# Minibinder mutants against a putative phage metallopeptidase

The target is a putative phage metallopeptidase domain-containing protein from Archaea.

Target sequence: MKYAFDNGWTEKARQIAKVLGYAWVIPERLAVVRSAGSKTRRTIARIHCMGKVMMLGMRQQKSFYVIELISEKFDRQPEQEQVETIIHELMHIPHTFGGGFRHHDHVCSGNVKAELSRYLMIKNSVGLNVPQAL

Starting binder sequence: QSPEEEAESMLELIKVIDEVEELGAETPEGFAAAFLRTGKVEKVEAEVEENYYSFKLTFKDGEFFDFHEATLTEEEFKAMQ

Predicted complex (target, then binder):
């Protein structure tokens, strides 16, 4: 498999987090990478982080989060579904940013769809209502 | 350190984990066996709960990694629609 940093989706993921008010997401400690060459996968995306034991050994209080996009699956999604995938991965990030993940009681179908709707509403409002006096 | 540089420092471990998952590992025992079979890992503690994975890996060069992963599958995504 081949891996590459995805600058475009890294910037997009940061923008999505900012629009949704995910203030605990530290942009400098978030990256999006893509993988290619998977043929046996049903997976669209993964999120990875350093765990608490490793963080303690490195004397760090904030982890680092990597969203991995499985190109064969992710690239086939329409853009709105790609955004939903990113929101799903971002919603795993705990408010401490200290490693580990928020689980299904928070990251579930209803919550992810609500956040997607909120993101689109904010984006459309900004795009449609740019003041003429700017 | 830039986010790209930090991601690159993690990539070798991500590659090993992904290779193990590509082999169809789904259980803690399956992950442990597959990690050991890579020839790079000396000791494995794996925990699996649905699509959440915790890996504590000691490599033969003495490095220790505590990594967490969560996956999103096509089935889960379709269920959200």
């Amino acid at each position: 498999m081949k891996y590459a940093f995805d600058n475009g989706w890294t910037e997009k993921a940061r923008q999505i987090a900012k629009v949704l008010g995910y203030a605990w997401v530290i942009p400098e400690r978030l990256a999006v990478v893509r993988s290619a060459g998977s043929k046996t996968r049903r997976t669209i995306a993964r999120i990875h982080c350093m765990g608490k034991v490793m963080m303690l050994g490195m004397r760090q209080q904030k982890s680092f989060y990597v969203i991995e996009l499985i190109s064969e699956k992710f690239d086939r999604q329409p853009e709105q579904e790609q955004v939903e995938t990113i929101i799903h991965e971002l919603m795993h990030i705990p408010h401490t940013f200290g490693g580990g993940f928020r689980h299904h009681d928070h990251v579930c179908s209803g919550n992810v769809k609500a956040e997607l709707s909120r993101y689109l509403m904010i984006k459309n409002s900004v795009g449609l209502n740019v003041p003429q006096a700017l | 350190q830039s986010p790209e540089e930090e991601a690159e420092s993690m990539l070798e471990l991500i590659k090993v984990i992904d290779e193990v998952e590509e082999l169809g590992a789904e259980t803690p025992e399956g992950f442990a066996a597959a990690f050991l079979r890579t020839g790079k890992v000396e000791k494995v503690e794996a925990e699996v709960e649905e699509n959440y994975y915790s890996f504590k890996l000691t490599f033969k060069d003495g490095e220790f990694f505590d990594f967490h992963e969560a996956t999103l599958t096509e089935e889960e995504f379709k269920a959200m629609q």

All structures and binding effects described here are computed predictions, and none has been measured.

## Strand 3 and helix 1 of the binder

The first mutant carries F64->V, which is predicted to help binding relative to the starting design. Both side chains rest against target V53 from strand 3, while on helix 1 binder M10 shifts from target F64 to target H48. Valine's preference for β-strands may explain the gain. This mutant becomes the baseline, the best design so far, on which further mutations are made.

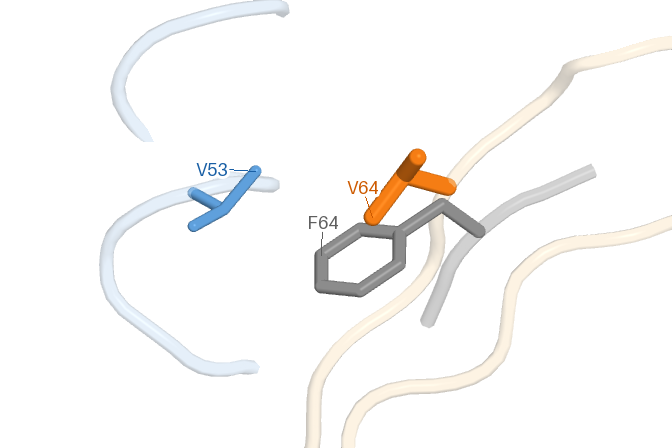
Binder F64->V beside target V53, with the old side chain in gray, the new one in orange and the target in blue. These views use one predicted model apiece and draw its polar contacts as dashes; the discussion ignores those that don't recur across predictions.

It seems that A70->G, placed in the baseline, is highly unfavorable to predicted binding. The backbone hydrogen bond to target I47 survives, but packing against target H92 and F101 disappears with the methyl group. Glycine probably leaves a gap and loosens strand 3, and alanine stays.

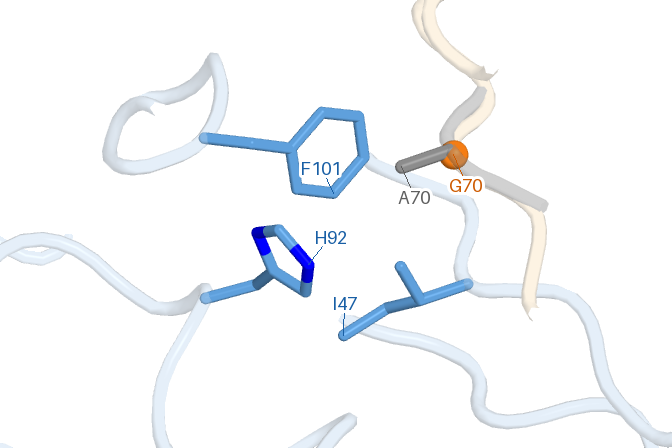
Binder A70->G with target I47, H92 and F101.

Introducing E22->K in helix 1 gives a steep decline in modelled binding. Glutamate hydrogen-bonds to the backbone of target K39, whereas lysine lies against target M1, and binder D18 loses its salt bridge to target R46. A positive charge may be poorly suited to a target loop that carries K39, R41 and R42.

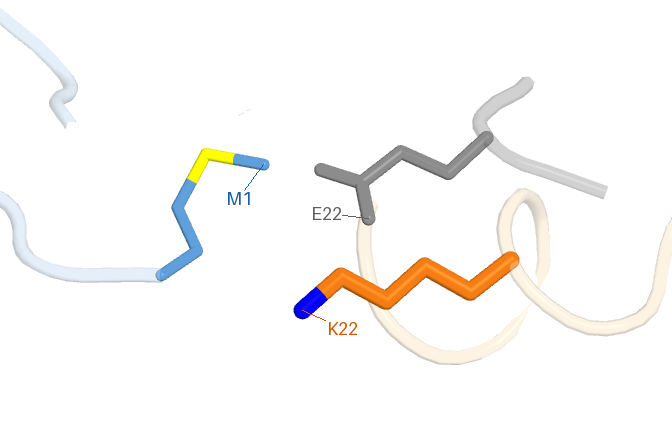
Binder E22->K with target M1, the old binder overlaid on the new pose.

Against the baseline, the L72->F mutant is predicted to bind far more weakly. In strand 3, leucine makes backbone hydrogen bonds to target I44 and A45 and nestles against T85 and H88 on a target helix. Phenylalanine gives these up and only rests on I44, which suggests that the ring is too bulky for the site.

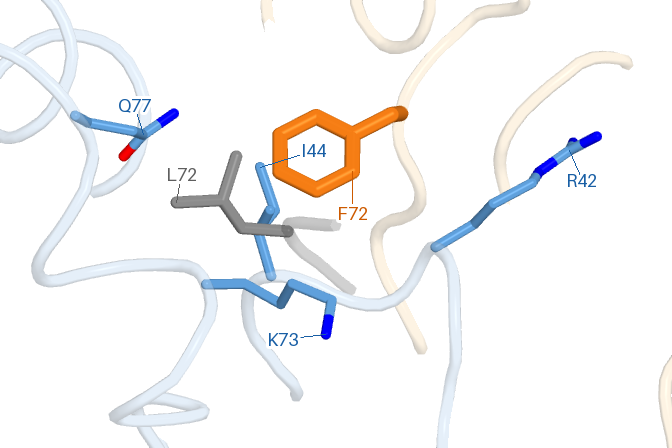
Binder L72->F with target R42, I44, K73 and Q77, the old binder overlaid on the new pose.

## The N-terminal end of helix 1

Consider E4->D, which leaves predicted binding essentially unchanged. Glutamate touches target F5, while the shorter aspartate has no lasting contact. Binder A7 now reaches F5 and may compensate. The baseline keeps E4.

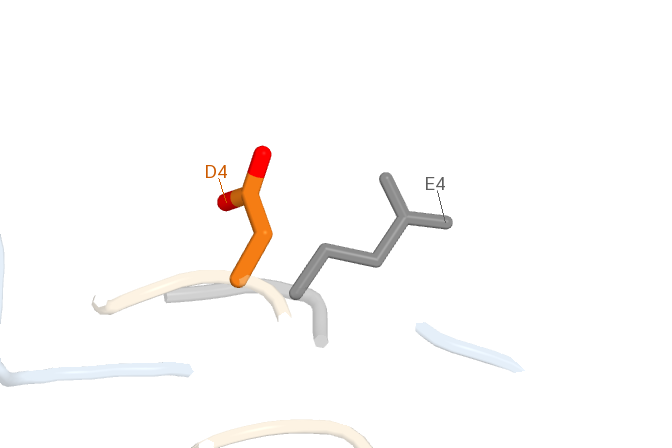
Binder E4->D, with the old binder overlaid on the new pose and no target residue near enough to draw.

In the same baseline, E4->Y appears strongly unfavorable to computed binding. Tyrosine retains the contact with target F5 and adds a hydrogen bond to target N7, so its own contacts do not explain the loss. The larger ring may displace helix 1, since binder P3, I14 and E21 lose contacts with target E28, Y3 and T43, respectively.

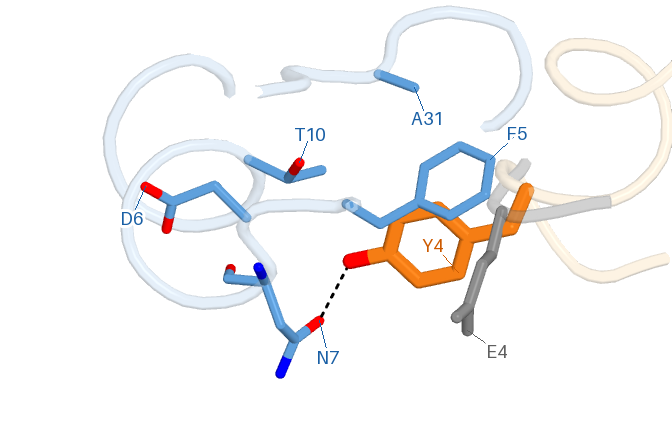
Binder E4->Y with target F5, D6, N7, T10 and A31.

## Along strand 3 and beside the target's K39 loop

Introducing L72->N produces a large drop in predicted binding. The mutant has no reliable pose, so its contacts cannot be interpreted. Asparagine is branched like leucine but smaller and polar, and it presumably cannot replace the nonpolar packing against target T85 and H88.

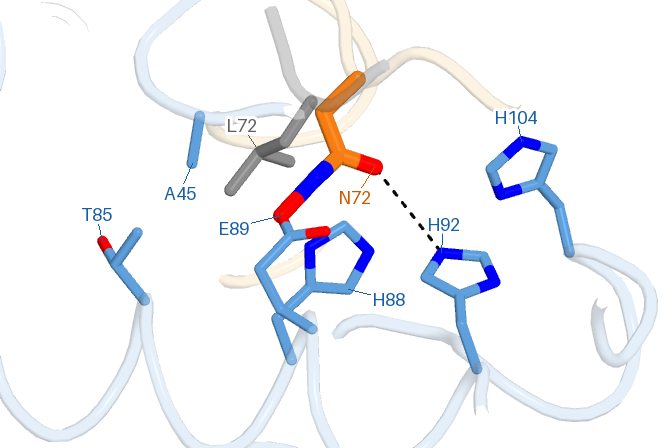
Binder L72->N with target A45, T85, H88, E89, H92 and H104.

Compared with the baseline, the F65->V mutant is expected to bind more tightly. Phenylalanine contacts target M54, whereas valine settles against target M50, which binder M10 now also reaches. A compact, β-branched residue may both support strand 3 and let helix 1 fit better against this patch. The mutation joins F64->V in the baseline.

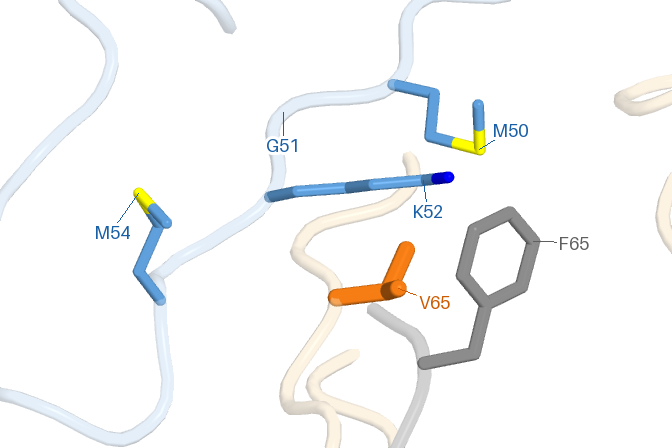
Binder F65->V with target M50, G51, K52 and M54.

Turning to E22->L, this mutation is predicted to hurt binding severely. In the current baseline, glutamate hydrogen-bonds to target S38 and the backbone of target K39. Leucine touches target M1 and K39, but its side chain cannot form hydrogen bonds. A hydrophobic group probably suits this polar loop poorly, and E22 is retained.

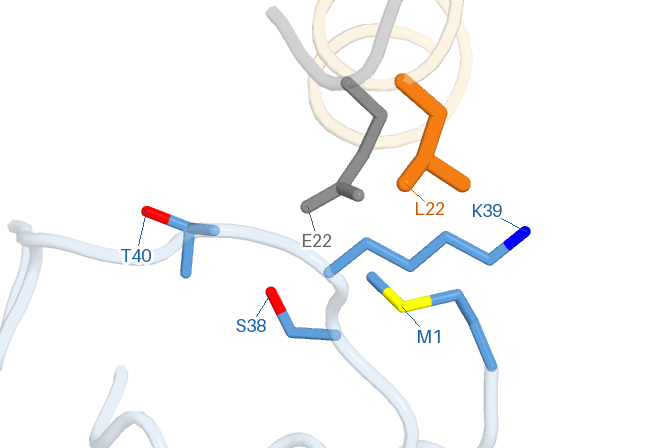
Binder E22->L with target M1, S38, K39 and T40.

## Strand 3 near target M55 and H48

Placed in the baseline, G62->D seems unfavorable to modelled binding. Glycine only grazes target M55, and aspartate finds no stable partner. Neighbouring binder E63 loses its salt bridge to target K52, so the added side chain may disturb the local shape of the strand.

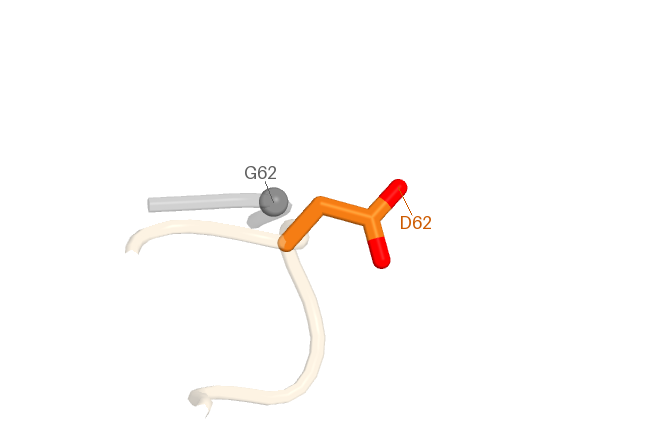
Binder G62->D, with the old binder superimposed on the new pose and no target residue within drawing range.

Introducing G62->L brings a sharp decline in predicted binding. A nonpolar side chain might be thought to suit target M55, yet the mutant cannot be placed on the target with confidence. Together with the aspartate result, this suggests a need for glycine's small size or backbone freedom.

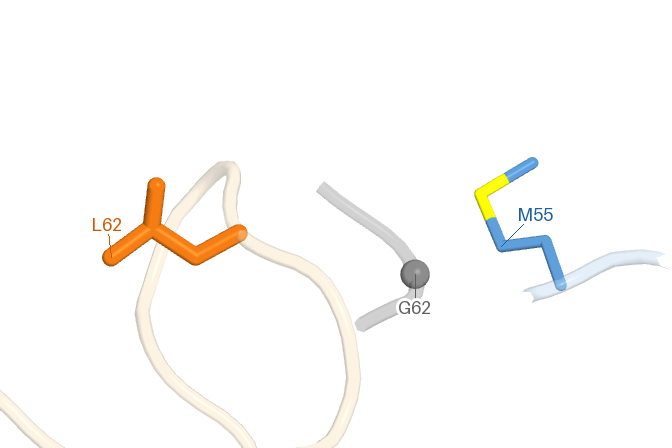
Binder G62->L with target M55, the mutant overlaid on the baseline pose.

Relative to the baseline, the G62->I mutant is computed to bind much more weakly. It too lacks a dependable pose, leaving no contacts to explain the result. Isoleucine favors β-strands, so strand preference is apparently not enough here, and glycine remains.

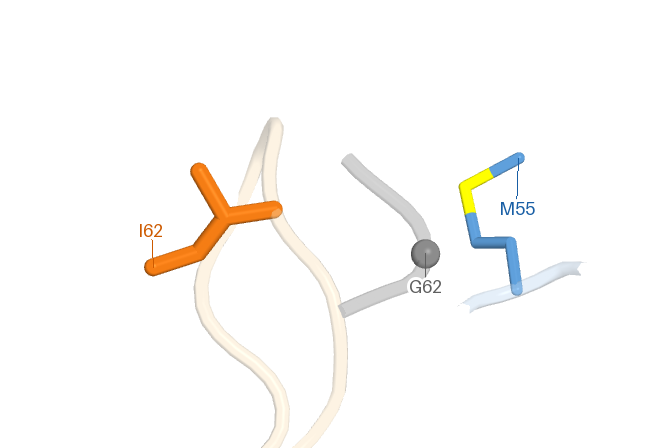
Binder G62->I with target M55, the mutant overlaid on the baseline pose.

Now consider E69->T, which is predicted to help binding. Both residues lie against target R46 and H48, but threonine exchanges the salt bridge to R46 for a hydrogen bond to H48. Binder I17 also gains contact with H48. The lost bridge may cost little because binder D18 and E21 still pair with R46, and β-branching may steady the strand. The mutation enters the baseline.

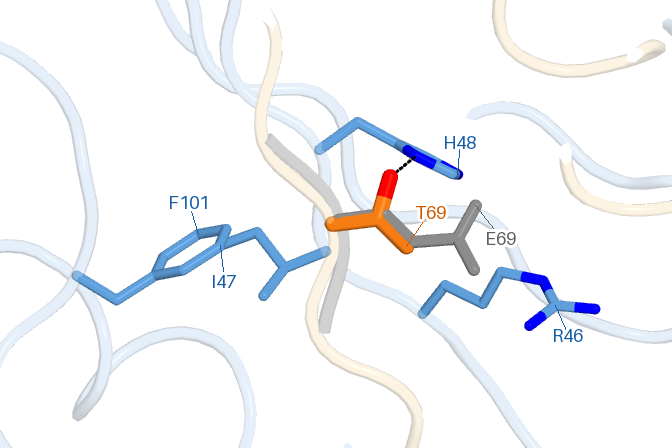
Binder E69->T with target R46, I47, H48 and F101.

## The target-facing side of helix 1

It appears that E6->L, placed in this baseline, is of little consequence for predicted binding. Leucine forfeits glutamate's salt bridge to target R29 but still leans on target F64. The bridge therefore seems dispensable, although the mutation is not carried forward.

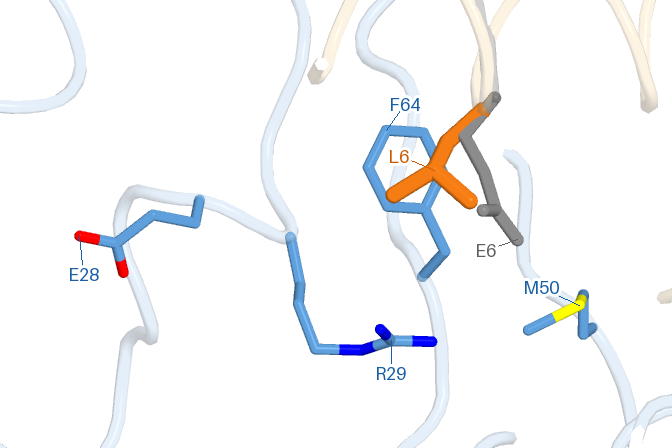
Binder E6->L with target E28, R29, M50 and F64.

Introducing L11->I yields no appreciable shift in modelled binding. Leucine contacts target Y3 and V33, while isoleucine keeps only Y3, which binder I14 now also touches. The two isomers probably provide comparable hydrophobic cover, and L11 stays.

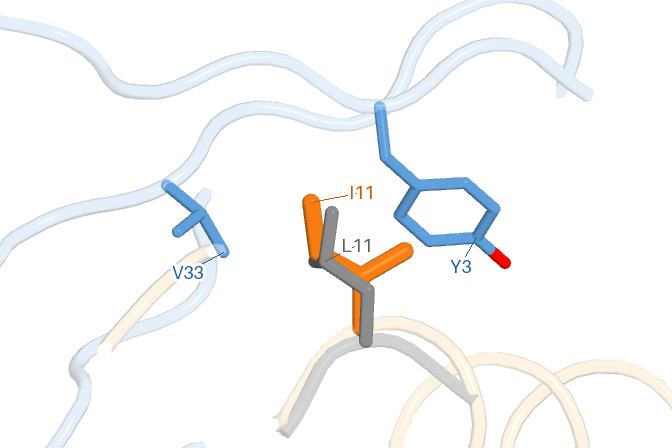
Binder L11->I with target Y3 and V33.

Set side by side, the E22->Q mutant and the baseline are predicted to bind about equally. Glutamine remains against target K39 but lacks glutamate's hydrogen bond to its backbone, so neither that bond nor the negative charge appears essential. Given the lysine and leucine results, the position seems to prefer a polar side chain without positive charge. The baseline is unchanged.

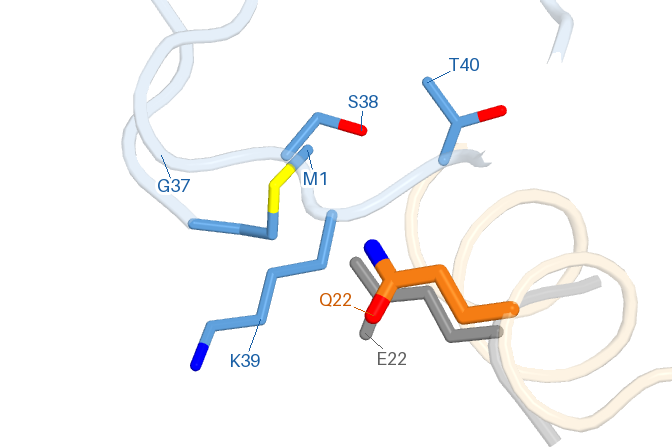
Binder E22->Q with target M1, G37, S38, K39 and T40.

## The whole interface

The best design combines F64->V, F65->V and E69->T, and is predicted to bind far better than the starting design.

Final binder sequence: QSPEEEAESMLELIKVIDEVEELGAETPEGFAAAFLRTGKVEKVEAEVEENYYSFKLTFKDGEVVDFHTATLTEEEFKAMQ

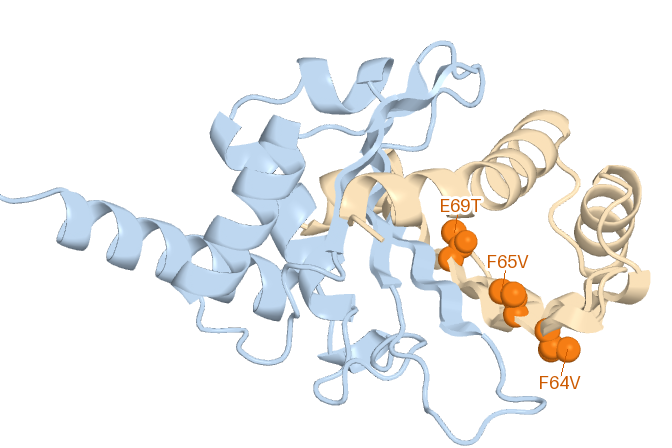
The final complex, with the target in pale blue, the binder in pale orange and the side chains that differ from the start as orange spheres.

The predictions favor a binder whose strand 3 pairs, backbone to backbone, with the target between I44 and V53. Compact β-branched residues suit three of its positions: valine at 64 and 65, against target V53 and M50, and threonine at 69, hydrogen-bonded to target H48. Binder position 70 benefits from alanine's methyl group against target H92 and F101, position 72 from leucine against target T85 and H88, and position 62 from remaining glycine.

On helix 1, the predictions favor glutamate or glutamine at position 22, beside the target's K39 loop. They tolerate either acidic residue at 4, glutamate or leucine at 6, and leucine or isoleucine at 11. The binder residues they advise against are tyrosine at 4, lysine or leucine at 22, glycine at 70, phenylalanine or asparagine at 72, and aspartate, leucine or isoleucine at 62.